Target, an acylphosphatase from Lipomyces: MDPLRRIAFEVQGRVQGVGFRRFVERKALSIGDMSGWVLNAKNGAVKGEAQGAADDLERLIEALKSGPFSSRVDKVDYNFIHVISSETGFVIRPGRW

Starting antibody Fv: VH: QVQLQQSGPELVKPGASVKISCKASGYTFTSYYINWVKQRPGQGLEWIGRIFPGNGETNYSEKFKGKATLTADKSSSTAYMHLSSLTSVDSAVYFCARPRGALVIGLALHYWGQGTSVTVSS VL: DILLTQSPAILSVSPGERVSLSCRASQSVSSYLHWYQQRTNGSPRPLIKYIEFSVSGIPSRFSGSGSGTDFTLNINSVESEDIADYFCQQTYGGPYTFGAGTKLELK

This is the structural model for those sequences.
Amino acid sequence: MDPLRRIAFEVQGRVQGVGFRRFVERKALSIGDMSGWVLNAKNGAVKGEAQGAADDLERLIEALKSGPFSSRVDKVDYNFIHVISSETGFVIRPGRW
Amino acid sequence: QVQLQQSGPELVKPGASVKISCKASGYTFTSYYINWVKQRPGQGLEWIGRIFPGNGETNYSEKFKGKATLTADKSSSTAYMHLSSLTSVDSAVYFCARPRGALVIGLALHYWGQGTSVTVSS
Amino acid sequence: DILLTQSPAILSVSPGERVSLSCRASQSVSSYLHWYQQRTNGSPRPLIKYIEFSVSGIPSRFSGSGSGTDFTLNINSVESEDIADYFCQQTYGGPYTFGAGTKLELK
């Protein structure tokens, strides 16, 4: 039985304005019906949280390292955080200014 | 292997009540929502509500408030739906279903029970 | 409540035909639109989740497309085992709702 985990992640590089948030949303949904959120951070990164089976999260992290075709991913940082309940799907949030 | 095994058919009189069971196996019962769906002959599917067995939290479609009550028994890994004050419009097949993802709402229903037929006749 | 309108109600086909089943939402459901197949006396089974993602084990002849309010399930070359009812469902807003279905039958 694959344990449930949640991560906070941050992706640095040429990652804004290249369809990265949509890429993350679609990957999270397709890999494992994962929940969470993603946004453009004011420092130029893409950041978010994702929750799912540990194996599915590993696949998501590998997808973050690649990114969509027009991106350049320089770094992916992540750390485990507490799981939450009653989250509704995976969402793109408004960016932080 | 995730399985949802429902109780057998019910033939009941108007005004009676019925309790349908949905026994779960092959997964951690307390980590996944159980949804309930109604299907009348020749009609589409109607979402009744869901329960989170881990804490007993329920959410109902407004149409089914007062008609359906959802409960779960952690020790037997069994979810229940109680239908009260039965009338002919309650004659239907009732399904329990579970999403693939844990702890999350708004997901597609991936695993389905075999259905429980309820017939209300005088 | 978000109303899902499916058309046609009944679609008669011969094996090998390409068919398209329509689902229209009364308001945007974002990506939270799913397709189910139900054979006679069977339980629904998921075919396509989140508009376009095939469920594991579903034949590649099934595909989904659309956005916002207009969605399509395609069957590229219908086989006799595809004779069933097909339902769309939205899980964007509560209560979750289903379309009334399209019955796919043989000519």
């Amino acid at each position: 039985m694959d344990p449930l985990r949640r991560i906070a992640f941050e992706v640095q590089g040429r990652v804004q304005g290249v369809g990265f948030r949509r890429f993350v949303e679609r990957k999270a949904l397709s890999i494992g019906d994962m929940s969470g959120w993603v946004l453009n951070a004011k420092n130029g990164a893409v950041k978010g949280e994702a929750q799912g089976a540990a194996d599915d999260l590993e696949r998501l992290i590998e997808a973050l390292k690649s990114g969509p075709f027009s991106s350049r991913v320089d770094k992916v940082d992540y750390n485990f955080i507490h799981v939450i309940s009653s989250e509704t799907g995976f969402v793109i949030r408004p960016g932080r200014w | 292997q995730v399985q949802l095994q429902q109780s057998g058919p019910e033939l009941v009189k108007p005004g009676a009540s019925v309790k349908i069971s949905c026994k779960a196996s092959g997964y951690t019962f307390t980590s996944y929502y159980i949804n309930w769906v109604k299907q009348r002959p020749g009609q589409g599917l109607e979402w009744i509500g869901r329960i989170f067995p881990g804490n007993g939290e329920t959410n109902y479609s407004e149409k089914f408030k007062g008609k359906a009550t959802l409960t779960a028994d952690k020790s037997s890994s069994t979810a229940y739906m109680h239908l009260s004050s039965l009338t002919s419009v309650d004659s239907a097949v009732y399904f329990c279903a579970r999403p693939r993802g844990a702890l999350v709402i708004g997901l597609a229903l991936h695993y389905w029970g075999q259905g429980t037929s309820v017939t209300v006749s005088s | 409540d978000i109303l899902l309108t499916q058309s046609p109600a009944i679609l008669s086909v011969s094996p090998g035909e390409r068919v398209s089943l329509s689902c229209r939402a009364s308001q945007s459901v974002s990506s939270y639109l799913h397709w189910y197949q139900q054979r006679t006396n069977g339980s629904p089974r998921p075919l396509i989740k989140y508009i376009e993602f095939s469920v594991s084990g579903i034949p590649s002849r099934f595909s989904g497309s659309g956005s916002g309010t207009d969605f399509t399930l395609n069957i590229n070359s219908v086989e006799s085992e595809d004779i069933a009812d097909y339902f769309c469902q939205q899980t964007y807003g509560g209560p979750y709702t289903f379309g009334a279905g399209t019955k796919l039958e043989l000519k």

The site comprised helical residues (Glu25, Arg26, Leu29–Ile31, Asp56, Arg59), strand residues (Ser35, Gln51, Gly89, Phe90) and loops (Met1–Leu4, Gly32–Met34, Ser85–Thr88). Target residues appear without a prefix, whereas H: and L: mark the antibody's heavy and light chains, each numbered sequentially. All structures and outcomes were computed, and none was tested experimentally. The starting design could not be placed reliably on the target.

The first design, H:Tyr27→Thr/H:Leu103→Val/L:Tyr32→Phe, was predicted to destabilize binding relative to the start. The mutations lay in CDR-H1, CDR-H3 and CDR-L1, respectively. Neither design had a dependable binding mode, so contacts could not explain the difference.

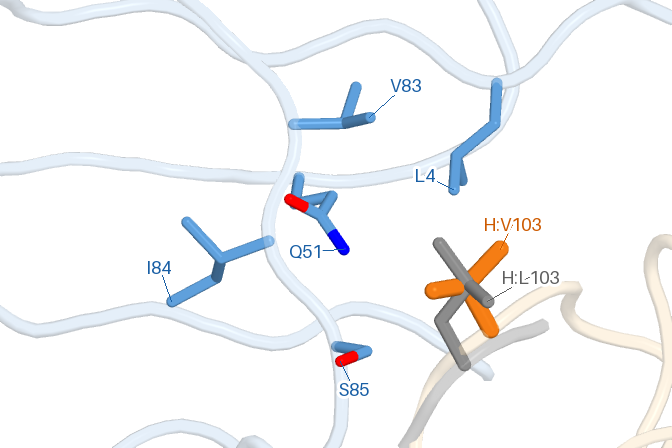
H:Leu103→Val with target Leu4, Gln51 and Val83–Ser85, showing the old side chain in gray, the new in orange and target residues in blue. Dashes in these pictures mark polar contacts in a single prediction; the discussion ignores those that don't recur across predictions.

L:Tyr32→Arg alone made the starting antibody less sticky toward the target in the model. It exchanged an aromatic ring for a flexible positive side chain, and placement remained uncertain.

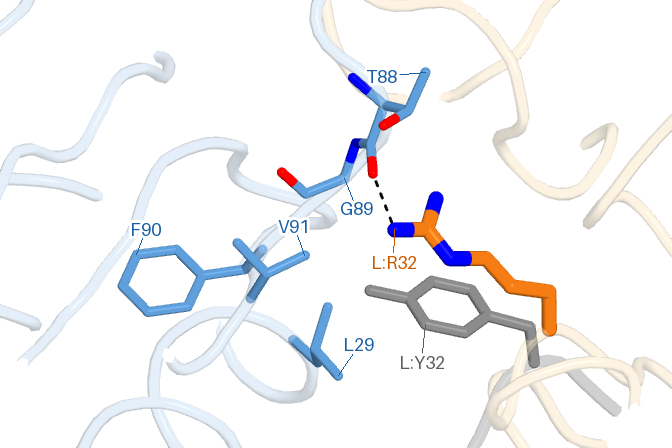
L:Tyr32→Arg with target Leu29 and Thr88–Val91.

H:Ile105→Gly gave a poorer predicted binder than the start. Removing this CDR-H3 side chain probably loosened the loop, but there were no trustworthy contacts to compare.

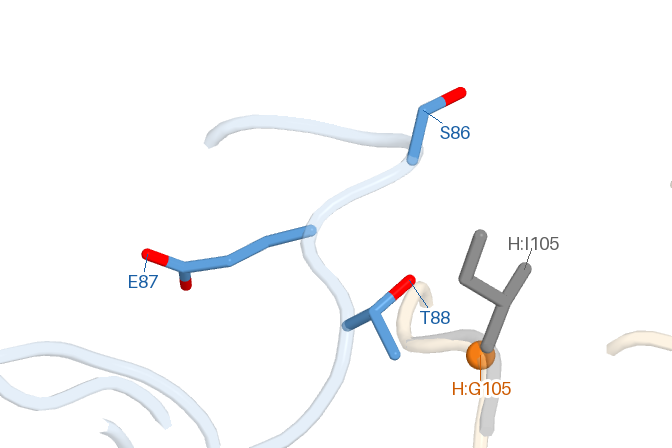
H:Ile105→Gly with target Ser86, Glu87 and Thr88.

Carrying H:Tyr33→Arg/H:Leu107→Asp/L:Tyr50→Trp, the antibody was expected to bind more weakly than the start. Two new charges and a larger CDR-L2 ring left its position unresolved, and their effects could not be separated.

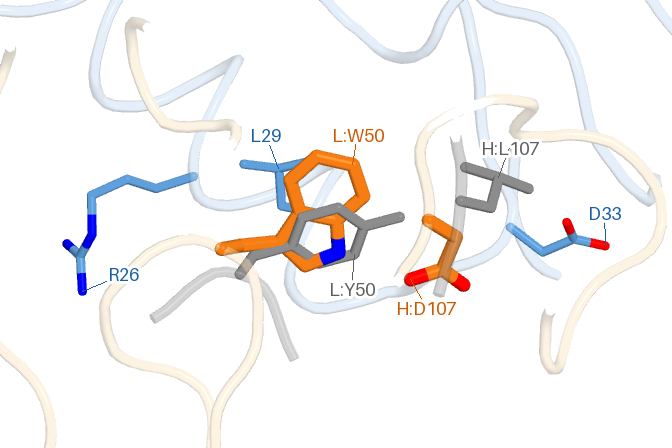
L:Tyr50→Trp and H:Leu107→Asp with target Arg26, Leu29 and Asp33.

With L:Phe53→Glu, predicted affinity declined. An acid replaced a hydrophobic ring in CDR-L2, again without a reliable complex to interpret, and the start remained the best design so far.

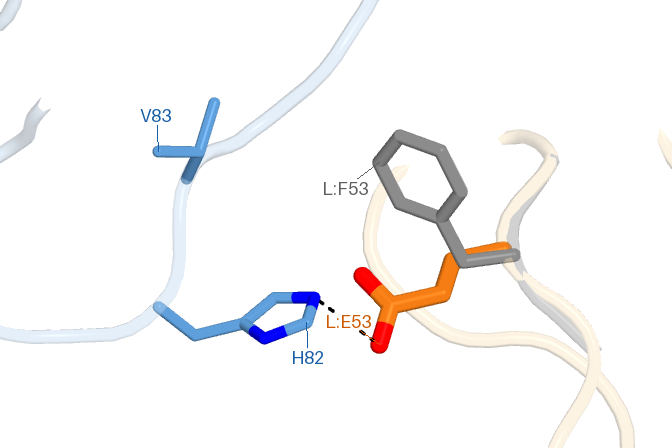
L:Phe53→Glu with target His82 and Val83, the old binder superposed on the new pose.

H:Ala102→Arg/L:Ser31→Lys/L:Pro95→Val was predicted to stabilize binding and was carried forward. A defined binding mode emerged. H:Arg102 hydrogen-bonded to the backbone of Asp2 and rested against Leu4, while L:Lys31 formed a salt bridge with Glu25 and lay against Glu25 and Leu29. L:Val95, in CDR-L3, made no persistent contact. The long basic side chains plausibly helped anchor the antibody, although no mutation was tested alone.

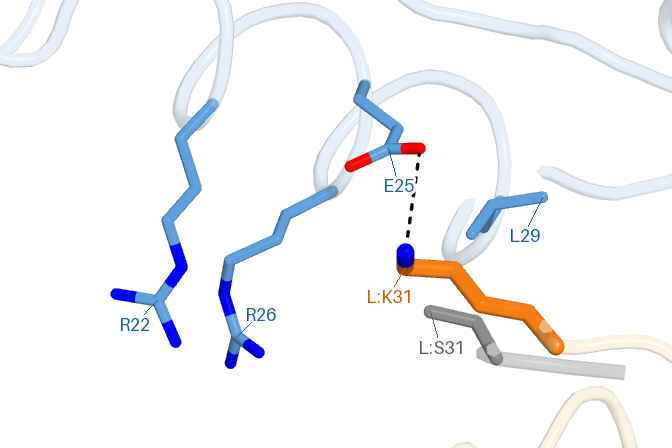
L:Ser31→Lys with target Arg22, Glu25, Arg26 and Leu29.

H:Tyr32→Trp/H:Arg100→Ile/L:Phe53→Pro left the modelled antibody far less sticky than the best design so far, and its placement became unreliable. Previously, H:Tyr32 had grazed Met1, H:Arg100 had formed a salt bridge with Asp33, and L:Phe53 had covered Arg26, Leu29 and Ser30. Losing either the charge pair or the ring against the helix could have been costly.

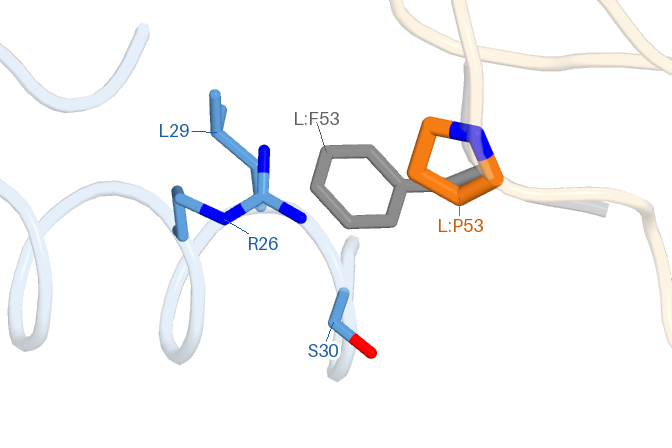
L:Phe53→Pro with target Arg26, Leu29 and Ser30, the variant superposed on the earlier design's pose.

H:Arg100→Gln/H:Ile105→Leu produced a much poorer predicted binder, with no dependable binding mode. Neutral glutamine could not reproduce the salt bridge to Asp33. H:Ile105 had lain against Ser86 and made a main-chain hydrogen bond with Glu87, which leucine might have disturbed. Loss of H:Arg100, shared with the preceding design, was a plausible but unisolated cause.

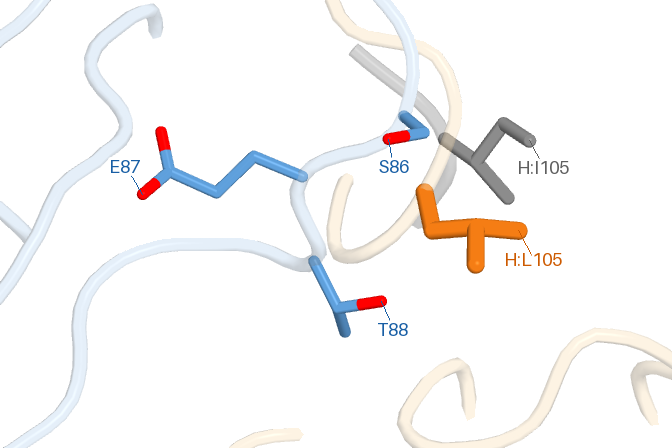
H:Ile105→Leu with target Ser86, Glu87 and Thr88.

With H:Tyr27→Arg, the antibody was expected to bind more strongly, and it became the best design so far. Both side chains only brushed Met1. Elsewhere, H:Ile105 gained a main-chain hydrogen bond with Gly89, suggesting an indirect effect.

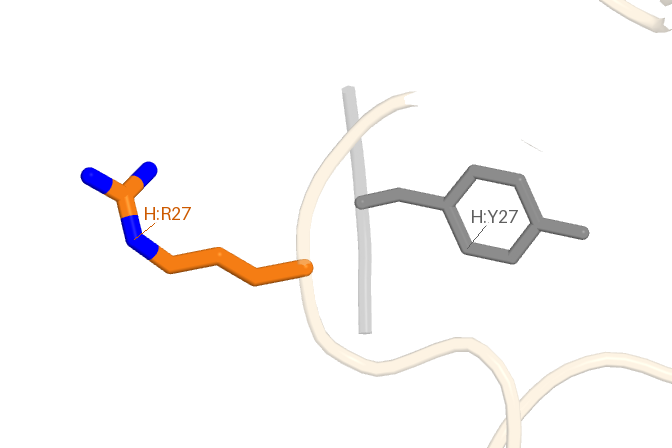
H:Tyr27→Arg, the old binder superposed on the new pose, with no target residue near enough to draw.

L:Tyr50→Ile caused a steep decline in predicted affinity. The tyrosine had packed against Leu29, whereas the mutant could not be positioned reliably. Hydrophobicity alone apparently did not substitute for a broad ring at this part of the helix.

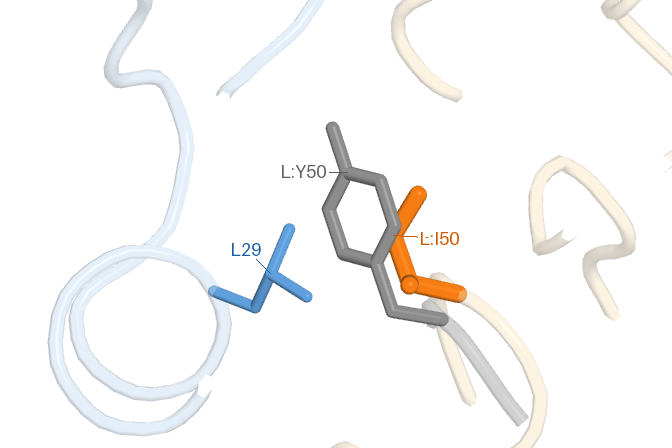
L:Tyr50→Ile with target Leu29.

H:Gly101→Ala was predicted to be strongly destabilizing for binding. The glycine had only skimmed Asp33, yet an added methyl group left the binding mode unresolved. CDR-H3 may have lacked room here or needed a backbone conformation that favors glycine.

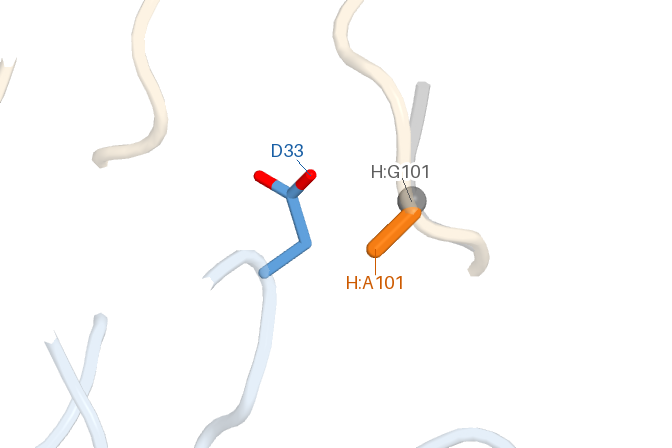
H:Gly101→Ala with target Asp33.

H:Ile105→Gly/H:Leu107→Ile made the antibody stickier in the model and was retained. Position 105 gave up its packing on Ser86 and its main-chain bonds to Glu87 and Gly89, keeping only a light contact with Thr88. H:Ile107 lay against Asp33, as leucine had. H:Tyr33 lost a hydrogen bond to Ser86, and H:Leu103 lost its contacts with Ser85 and Ser86. Meanwhile, H:Arg100 gained a salt bridge with Asp56 and hydrogen bonds to the backbone of Ile31 and Gly32.

CDR-H3 thus seemed to trade its hold on the Ser86 loop for better engagement of H:Arg100. Because H:Ile105→Gly alone had been unfavorable in the starting design, any benefit from it probably depended on the other mutations present.

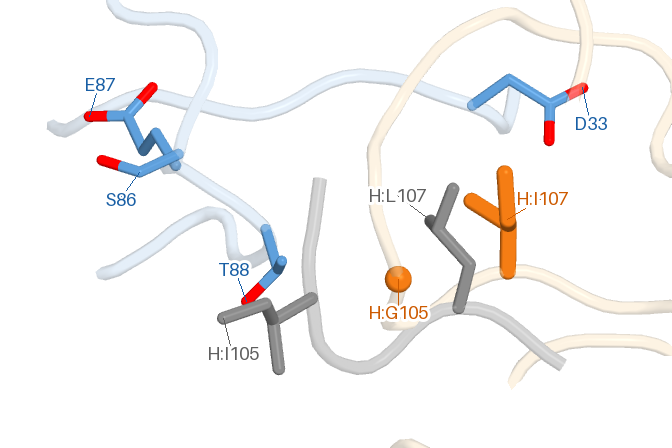
H:Ile105→Gly/H:Leu107→Ile with target Asp33 and Ser86–Thr88.

H:Phe52→Asn yielded a far poorer predicted binder that could not be placed with confidence. This CDR-H2 phenylalanine had no lasting target contact, so the interface did not explain the loss. Its ring may have supported neighboring loops.

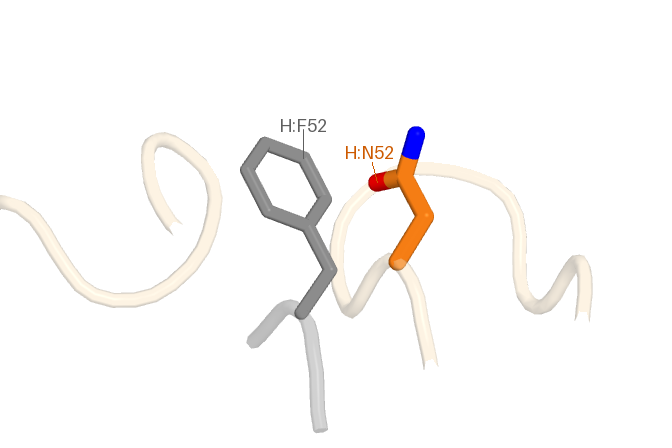
H:Phe52→Asn, with no target residue near enough to draw.

Carrying H:Tyr32→Thr, the antibody was expected to bind much more weakly, and its position again became uncertain. The tyrosine had no consistent target contact in the best design so far. A role in shaping the loops was possible, and the earlier design containing tryptophan here had also fared badly.

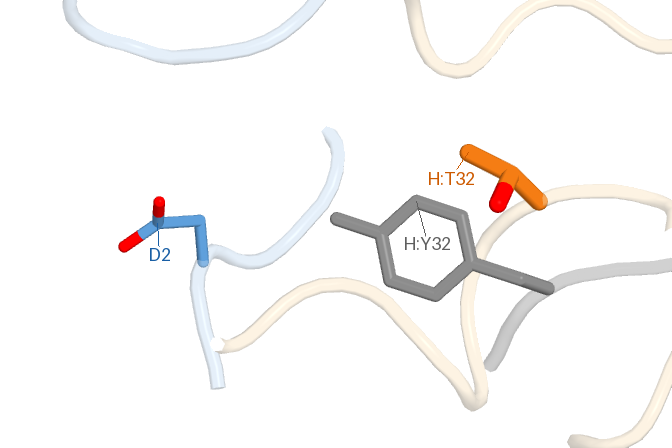
H:Tyr32→Thr with target Asp2.

H:Arg27→Tyr improved predicted affinity and was kept, restoring the original residue. Arginine had brushed Met1, tyrosine made no stable contact, and H:Arg102 stopped packing against Asp2. These changes did not account for the gain. The preference at position 27 had reversed, perhaps because CDR-H3 had changed in the meantime.

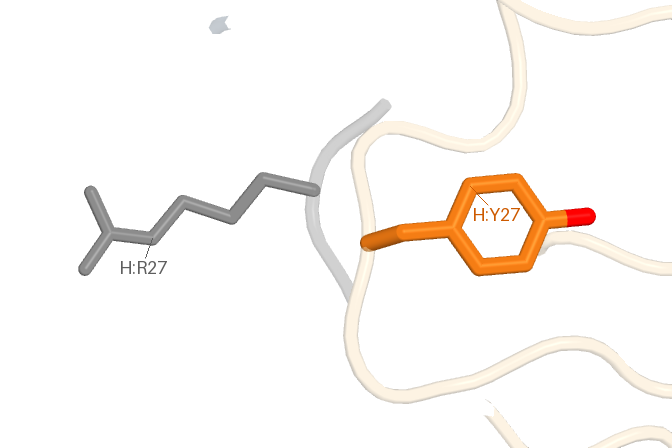
H:Arg27→Tyr, the old binder superposed on the new pose, with no target residue near enough to draw.

H:Leu103→His was predicted to destabilize binding severely. Leucine had packed against Asp33, Met34 and Ser35. Histidine still touched Asp33 and Met34 and hydrogen-bonded to Ser35. That bond apparently did not compensate for placing a rigid, polar ring where an aliphatic side chain had fitted.

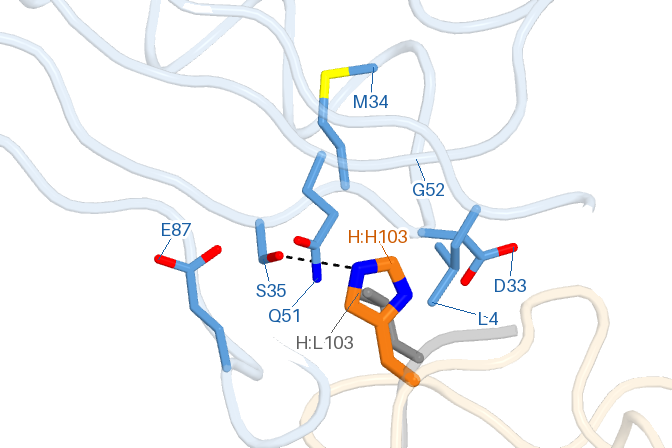
H:Leu103→His with target Leu4, Asp33–Ser35, Gln51 and Glu87.

H:Ala108→Pro rendered the modelled antibody stickier and was carried forward. Alanine had made no regular contact, and proline only grazed Asp33, but the framework residue L:Lys49 gained hydrogen bonds to the backbone of Ser30 and Ile31. Proline may have stiffened CDR-H3 in a shape that let this lysine reach the end of the helix.

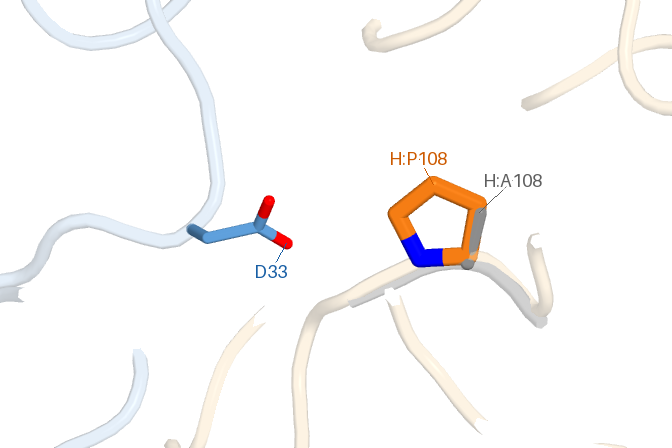
H:Ala108→Pro with target Asp33.

H:Leu103→Phe gave a much poorer predicted binder. The packing of leucine on Asp33–Ser35 gave way to an unresolved binding mode. Since both polar and nonpolar rings were unfavorable here, shape probably mattered as well as hydrophobicity.

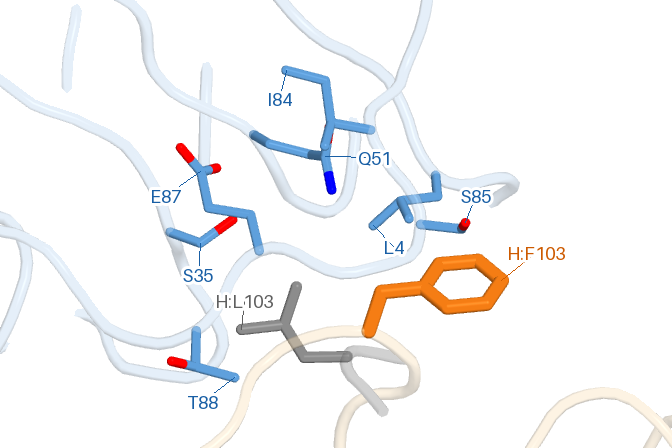
H:Leu103→Phe with target Leu4, Ser35, Gln51, Ile84, Ser85, Glu87 and Thr88.

The best design overall carried H:Ala102→Arg/H:Ile105→Gly/H:Leu107→Ile/H:Ala108→Pro/L:Ser31→Lys/L:Pro95→Val. It was predicted to bind far better than the start, through a confidently modelled interface.

Final antibody Fv: VH: QVQLQQSGPELVKPGASVKISCKASGYTFTSYYINWVKQRPGQGLEWIGRIFPGNGETNYSEKFKGKATLTADKSSSTAYMHLSSLTSVDSAVYFCARPRGRLVGGIPLHYWGQGTSVTVSS VL: DILLTQSPAILSVSPGERVSLSCRASQSVSKYLHWYQQRTNGSPRPLIKYIEFSVSGIPSRFSGSGSGTDFTLNINSVESEDIADYFCQQTYGGVYTFGAGTKLELK

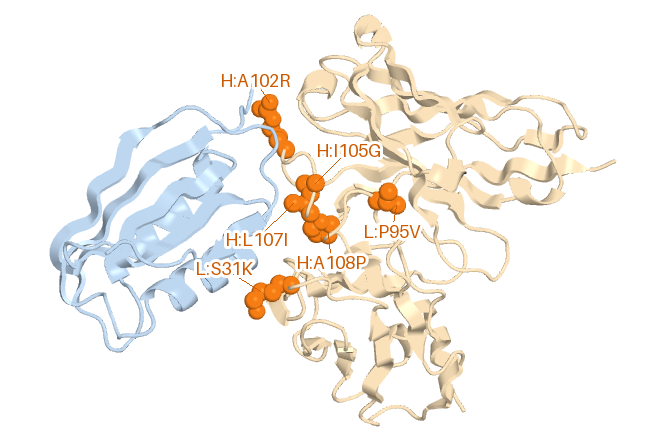
The final complex, with the target in pale blue, the antibody in pale orange and side chains that differ from the start as orange spheres.

Overall, the predictions favored basic side chains directed at the target's acids and exposed backbone. H:Arg100 paired with Asp33 and Asp56 despite the nearby positive charge of Arg59. H:Arg102 bonded to the backbone of Asp2 and lay against Pro3, and L:Lys49 bonded to the backbone of Ser30 and Ile31. Around them, aliphatic residues supplied the packing: H:Leu103 on Asp33–Ser35, H:Ile107 on Asp33 and H:Val104 on Ser86.

On the helix, the models favored aromatic cover, with L:Tyr50 on Leu29 and L:Phe53 across Arg26, Leu29 and Ser30. L:Glu52 paired with Arg26, and L:Lys31 rested on Leu29 without its earlier salt bridge to Glu25. Tyrosines combined packing with hydrogen bonding at the edges, H:Tyr32 at Asp2 and L:Tyr32 at Gly89 and the backbone of Phe90.

The predictions also favored glycine at H:101, proline at H:108 and, in the later designs, glycine at H:105 together with isoleucine at H:107, probably for loop shape. They argued against rings at H:103 and against replacing H:Tyr32, H:Phe52 or L:Tyr50 with smaller residues, even where direct contact was absent. Removing the charge at H:100 also appeared unfavorable, although it was only examined alongside other mutations.